Designing a minibinder for a threonyl-tRNA synthetase editing domain

The target is a threonyl-tRNA synthetase editing domain-containing protein, or possibly one domain of it. Its binding site combines an exposed strand, neighbouring loops and several aromatic side chains. All structures and binding effects described here are computed, and none has been measured.

Target sequence: MKLLMIYASRFAYQPMSKTLDDFTDETQGAEFEQVLVAFIHAEKQDEADPKGVEDKLLKNLKWAAKKNDTQKIVLHSFAHLAESKADAHFTKEIFDRVEVRLEKADYTTSQTPFGYFLDLDLQAPGISQARIFKGF

Starting binder, 78 residues: GSAVSKAKAEFEAELKALQEVLKLPSKKGSFRLKSKRMPSGPEEGLSEEQLEAVYAENAEFFRQVREQLERLIKEDEQ

Backbone model:
Amino acid sequence: MKLLMIYASRFAYQPMSKTLDDFTDETQGAEFEQVLVAFIHAEKQDEADPKGVEDKLLKNLKWAAKKNDTQKIVLHSFAHLAESKADAHFTKEIFDRVEVRLEKADYTTSQTPFGYFLDLDLQAPGISQARIFKGF
Amino acid sequence: GSAVSKAKAEFEAELKALQEVLKLPSKKGSFRLKSKRMPSGPEEGLSEEQLEAVYAENAEFFRQVREQLERLIKEDEQ
């Protein structure tokens, strides 16, 4: 799994067009302030150890959010950080489970609409702790 | 084809360059990222033309991040 986390002073999106038919229609945009935005690429190899990958994802999200003094996290699927892609349903299931676990850990968590092209706008502080790249 | 392979190579180069810049320290400033066509899933069934466009847009996204971070790093060196 590859993970690019950006702490944003402002993050906004608007769903523009659907790219995957099997997932819920989501036409509402959203805006967030002081939020950790996670660009998450599930890779084919992750399908061999879903629990291990999920646990590591959760740990990194909580660590990055704490480092940037926020309890707000947005999960964004972004299958463009590596060569291979996991199955779309496998990816969405990890996102849904991690969201539940983050909410139980007192984080305010959202997901960008899954299987869309989005209009996206992100503003971030330049401090290096606000941008973190991980592979596991 | 060839156009898709070229666009993919440029994308991979920008992703690699970004990973190197992310390691560098910076302390000040801010940056902004905009995309009109940010993908939010593992896209399927794309034509070669659509796939080329996706690689070009992702390369542009990473280039924006890298260039802005390089600017911030230079400003910190003053």

The binder's strand pairs with target Leu118 to Ala124, while its two helices cover target Phe78, His80, Leu81 and Phe133. Each design alters the template, meaning the best binder so far. Residues belong to the binder unless identified as the target's.

1. Leu24→Gln with Lys36→Leu greatly underperforms the starting template in silico. Loop position 24 keeps its backbone hydrogen bond to target Arg131, and strand position 36 still only grazes the target. Nearby, Met38 and Pro39 lose contacts with target Leu118, His76 and Phe78, suggesting a less snug strand.

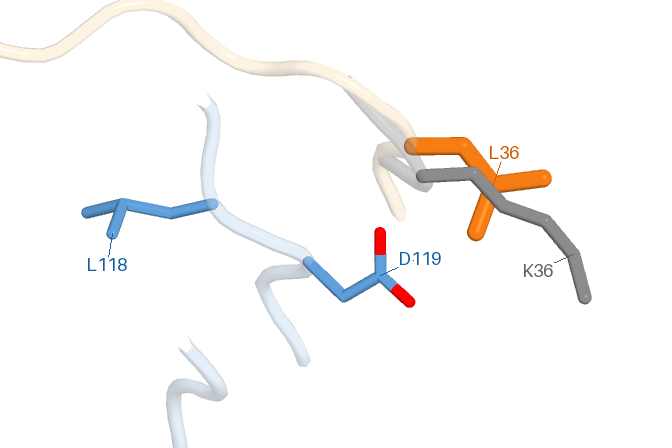
Lys36→Leu beside target Leu118 and Asp119, with the old side chain gray, the new one orange and target residues blue. Only one of the repeated predictions is pictured each time, with dashes for its possible hydrogen bonds; a bond that most other predictions lack is treated as absent in the text.

2. Leu24→Phe, Phe31→Glu and Glu44→Leu are strongly disfavored by the calculation, which finds no reliable binding arrangement. In the template, strand residue Phe31 rests against target Ala124 and Pro125. A carboxylate probably suits that nonpolar patch poorly, although the two loop substitutions may contribute.

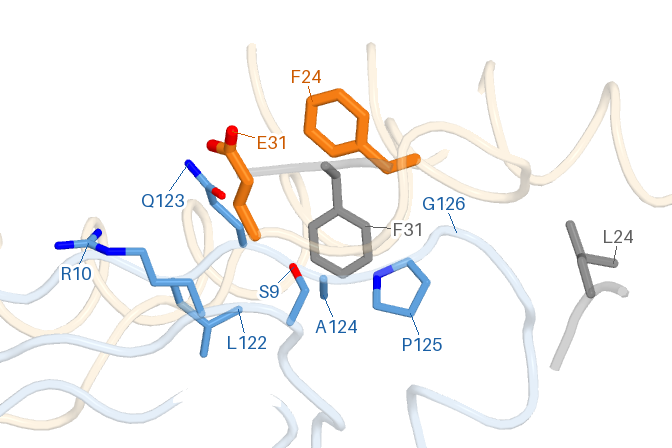
Phe31→Glu and Leu24→Phe overlaid on the template's pose, with target Ala124 and Pro125.

3. Leu22→Trp with Glu44→Leu is predicted to be neutral, so the template stays. On the first helix, tryptophan keeps leucine's contacts with target Arg131 and Phe133 and also reaches target Leu4, Ile6 and Ile132. Position 44 still meets target Leu20. Hydrogen bonds lost at Ser40 may offset the extra packing.

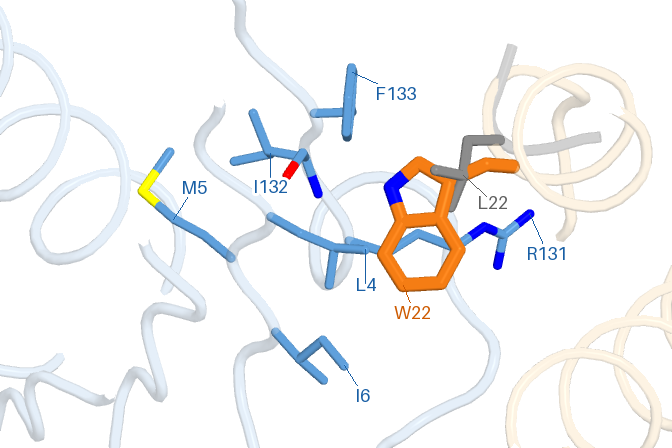
Leu22→Trp with target Leu4, Ile6, Arg131 and Phe133.

4. With Leu15→Phe and Leu33→Arg, the modelled interaction gets much weaker. Helix position 15 keeps target Leu81 and adds target Phe133. Strand position 33 retains its backbone bond to target Leu122 but stops packing against it, plausibly because a charged side chain fits this hydrophobic spot badly.

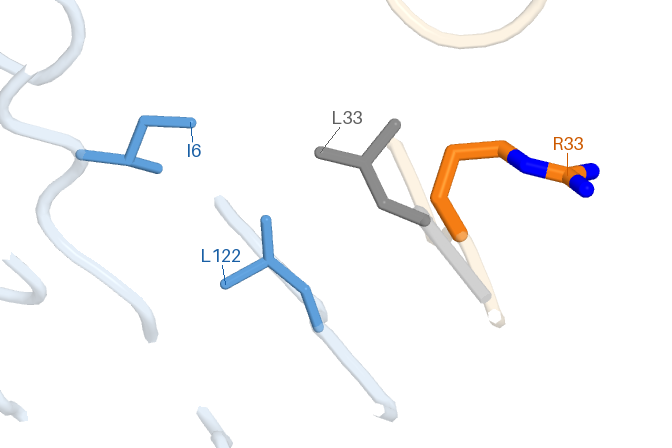
Leu33→Arg beside target Ile6 and Leu122.

5. Lys8→His, Leu33→Arg and Phe62→Gln are far inferior by the score, and the binder cannot be placed with confidence. Lys8 is peripheral in the template, whereas Leu33 contacts target Leu122 and Phe62, on the second helix, covers target Phe78 and Leu81. Making both hydrophobic positions polar is the likely problem.

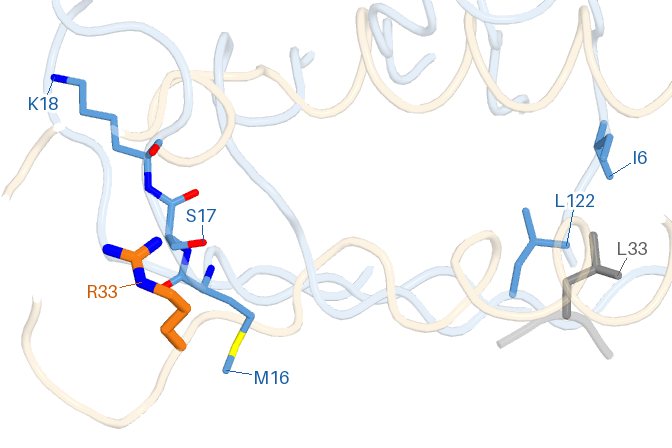
Leu33→Arg overlaid on the template's pose, with target Ile6 and Leu122.

6. Gly29→Ala with Val54→Asp is predicted to be strongly deleterious. Loop position 29 keeps its backbone bond to target Gly126, while helix position 54 trades packing against target Phe117 for a hydrogen bond to target His80. Partly burying a charge, or restricting a glycine turn, could be responsible.

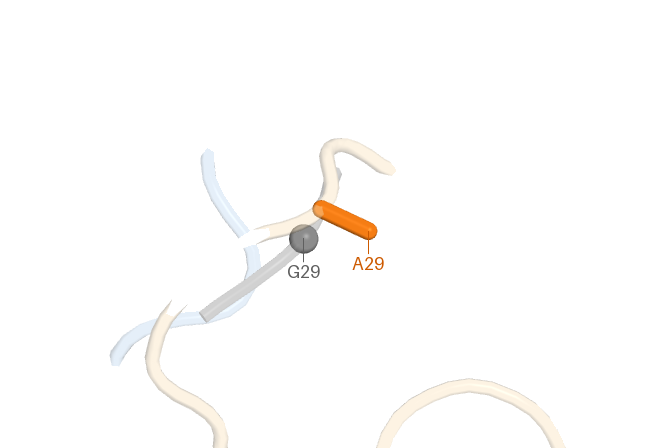
Gly29→Ala, with no target residue near enough to draw.

7. Arg32→Ser with Leu33→Ile outperforms the template in silico and replaces it. Serine gives up a salt bridge to target Asp121 and packing against target Gln123, but may relieve repulsion from target Arg10. Isoleucine, whose branched shape suits strands, preserves both the backbone bond and the packing with target Leu122.

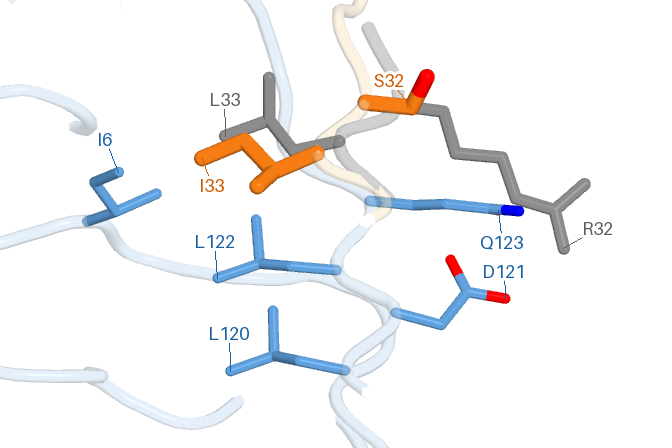
Arg32→Ser and Leu33→Ile with target Asp121, Leu122 and Gln123.

8. Lys8→Asn, Leu22→Glu and Leu69→Trp, all in helices, are heavily disfavored by the calculation. The current template's salt bridge from Lys8 to target Glu83 disappears. Glu22 bonds to the backbone of target Ile132 and Phe133, and Trp69 reaches target Gly126. These gains may not repay the backbone bonds lost to target Arg131 and Ser128.

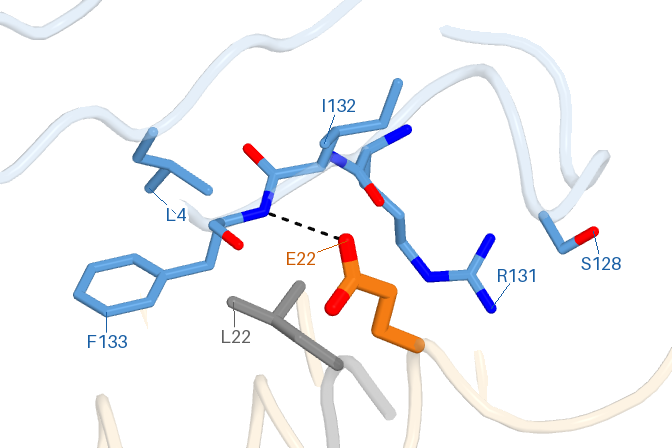
Leu22→Glu with target Arg131, Ile132 and Phe133.

9. Lys28→Ser with Arg37→Ile is about level with the template by the score and is not kept. Loop position 28 still only brushes target Gly126. On the strand, isoleucine lies against target Phe117 as arginine does, suggesting that this contact needs no charge.

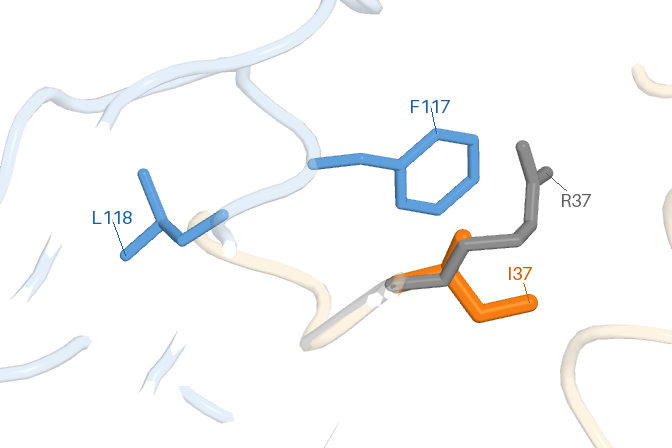
Arg37→Ile beside target Phe117 and Leu118.

10. Phe11→Leu with Ile73→Leu leaves the modelled interaction about the same, and the template stands. Helix position 11 largely withdraws from target His80, while position 73 makes no lasting contact either way. The aromatic ring at 11 appears dispensable.

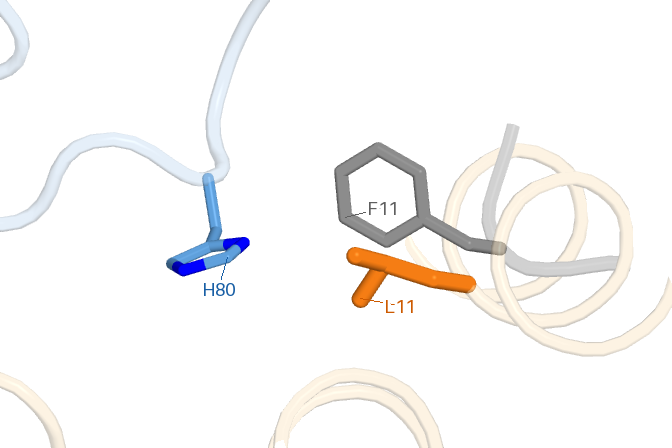
Phe11→Leu near target His80.

11. Leu24→Lys with Ser26→Leu is favored by the calculation and becomes the template. Position 24 keeps its backbone bond to target Arg131. Leu26 adds packing against target Gly126 and further backbone hydrogen bonding to target Ser128, which may seat this loop more firmly.

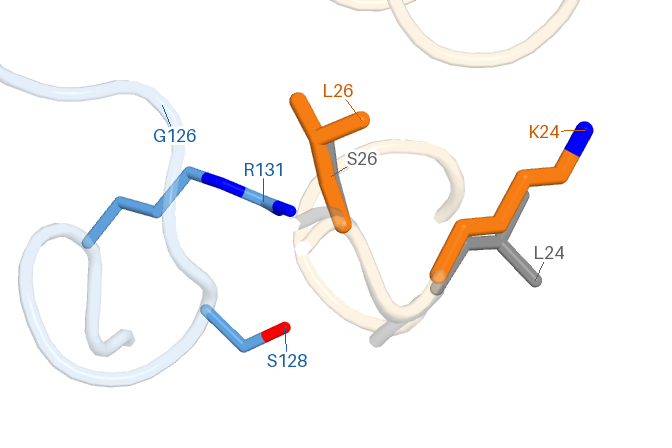
Leu24→Lys and Ser26→Leu with target Gly126, Ser128 and Arg131.

12. Pro25→Val with Ser30→Thr underperforms by a wide margin in silico. Both positions only skim the target before and after, so contacts do not explain the result. One possibility is that proline holds the loop in a useful shape.

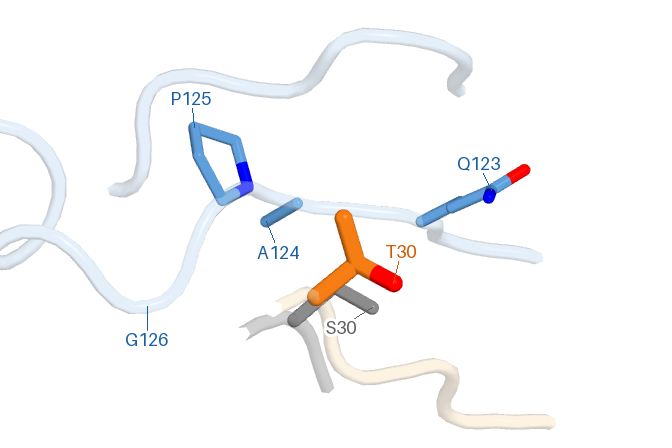
Ser30→Thr near target Ala124, Pro125 and Gly126.

13. With Pro42→Leu, Glu43→Phe and Leu69→His, the modelled interaction gets far weaker. Loop position 42 leaves target Lys85, Ala88 and Phe114, and position 43 exchanges hydrogen bonds to target His80 and Lys85 for contact with target Ala79. His69 bonds to target Arg131 instead of packing against it, while backbone bonds to that arginine vanish. Disruption at either end of the site could matter.

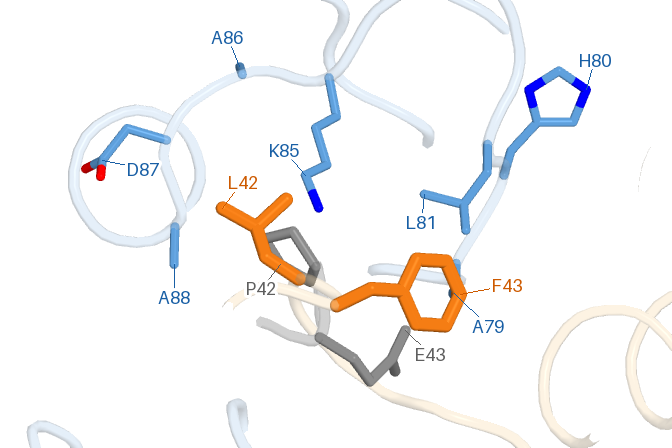
Pro42→Leu and Glu43→Phe with target Ala79, His80, Lys85 and Ala88.

14. Phe11→Gln, Gln19→Leu and Pro39→Leu are together predicted to be beneficial and enter the template. Gln11 mostly releases target His80, and helix residue Leu19 offers target Phe133 a more hydrophobic partner. Strand position 39 leaves target His76, Phe78 and His80, keeps target Phe117 and gains target Thr19. Either leucine may improve the nonpolar fit.

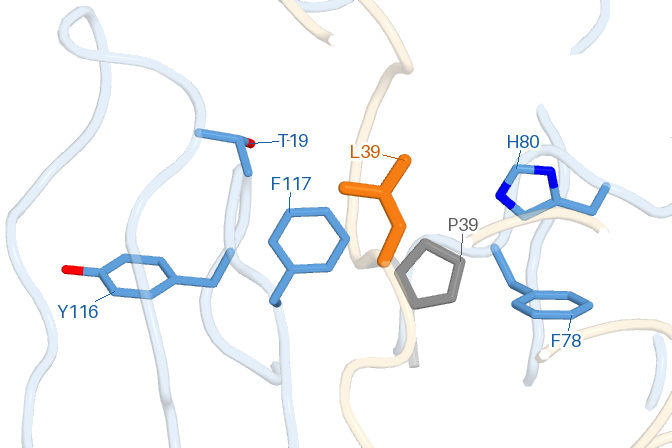
Pro39→Leu with target Thr19, Phe78, His80 and Phe117.

15. Leu26→Val with Lys27→Arg performs much like the template in silico and is not adopted. Valine still contacts target Gly126 but loses the bonds to target Ser128, which therefore seem inessential. Position 27 loses only a glancing contact with target Ile127.

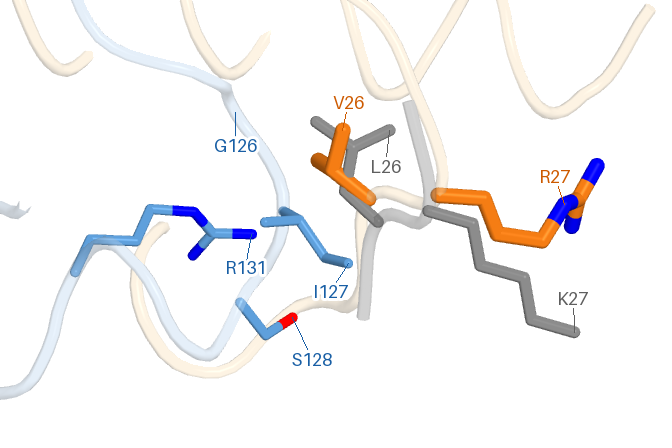
Leu26→Val and Lys27→Arg with target Gly126, Ile127 and Ser128.

16. Ser30→Arg, Lys36→His and Glu44→Leu are predicted to be highly deleterious, with no dependable model of the complex. Ser30 and Glu44 make only marginal contacts in this template, but Lys36 forms a salt bridge with target Asp119. A mostly uncharged histidine would probably weaken that pairing.

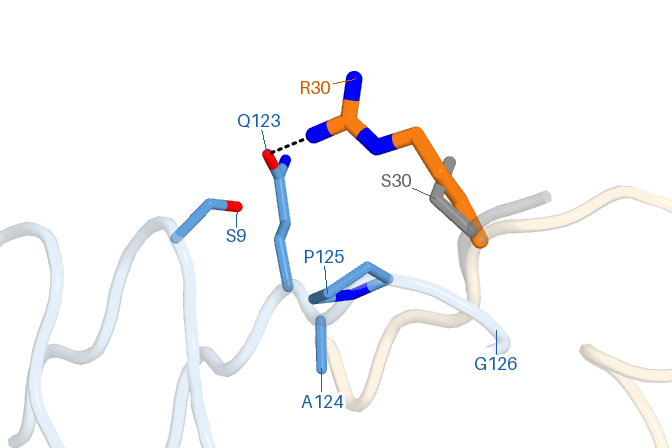
Ser30→Arg overlaid on the template's pose, with target Ala124, Pro125 and Gly126.

17. Val21→Gln, Ser35→Phe and Gln50→Leu are inferior by the score. Phe35 simply retains the strand's backbone bond to target Leu120, and helix residue Leu50 gains packing against target Phe117. Gln21 loses a light contact with target Arg131, and Leu22 and Lys24 lose their backbone bonds to it, which may outweigh the gain.

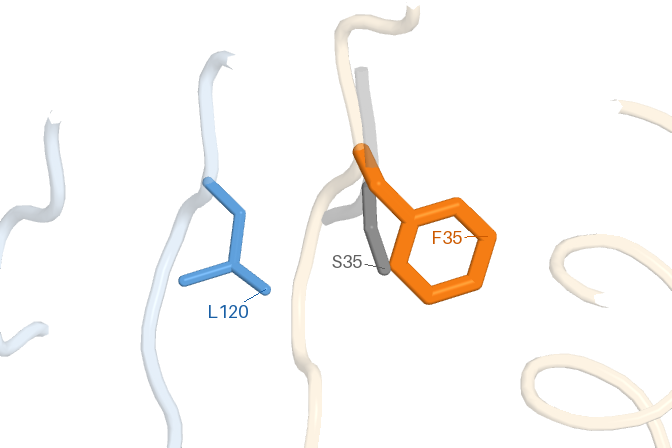
Ser35→Phe beside target Leu120.

The best binder overall is design 14, which also carries the substitutions of designs 7 and 11. It far outperforms the starting binder in silico, and its interface is confidently predicted.

Final sequence: GSAVSKAKAEQEAELKALLEVLKKPLKKGSFSIKSKRMLSGPEEGLSEEQLEAVYAENAEFFRQVREQLERLIKEDEQ

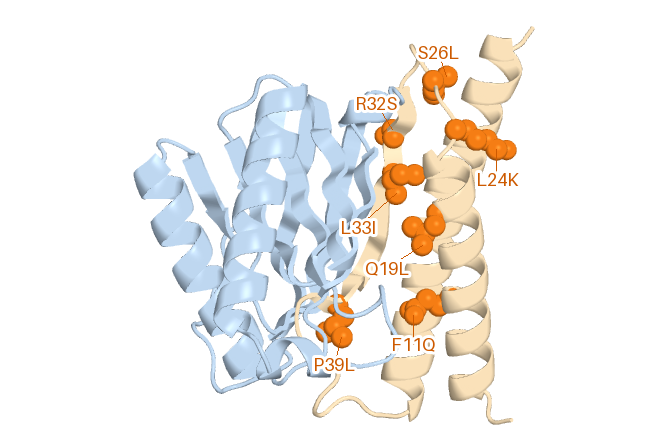
The final complex, with the target pale blue, the binder pale orange and side chains that differ from the start as orange spheres.

The predictions favor a binder whose strand pairs with the target's through the backbone at positions 31, 33, 35, 37, 38 and 40. Along it they favor hydrophobic Phe31, Ile33, Met38 and Leu39, a small neutral residue at 32, and lysines at 34 and 36 facing target Asp121 and Asp119. The helices supply nonpolar cover: Leu15 and Phe62 for target Leu81, Leu19 for target Phe133, and Val54 for target Phe117. At one end, the favored designs keep backbone bonds to target Arg131, with an aliphatic residue at 26 in the best. At the other, they keep Pro42 and Glu43.

The calculations disfavor designs that put charge at 31, 33 or 54, make 62 polar, or replace Pro25, Gly29, Ser30, Lys36, Pro42 or Leu69. Every substitution is tested alongside others, so these individual preferences remain inferences.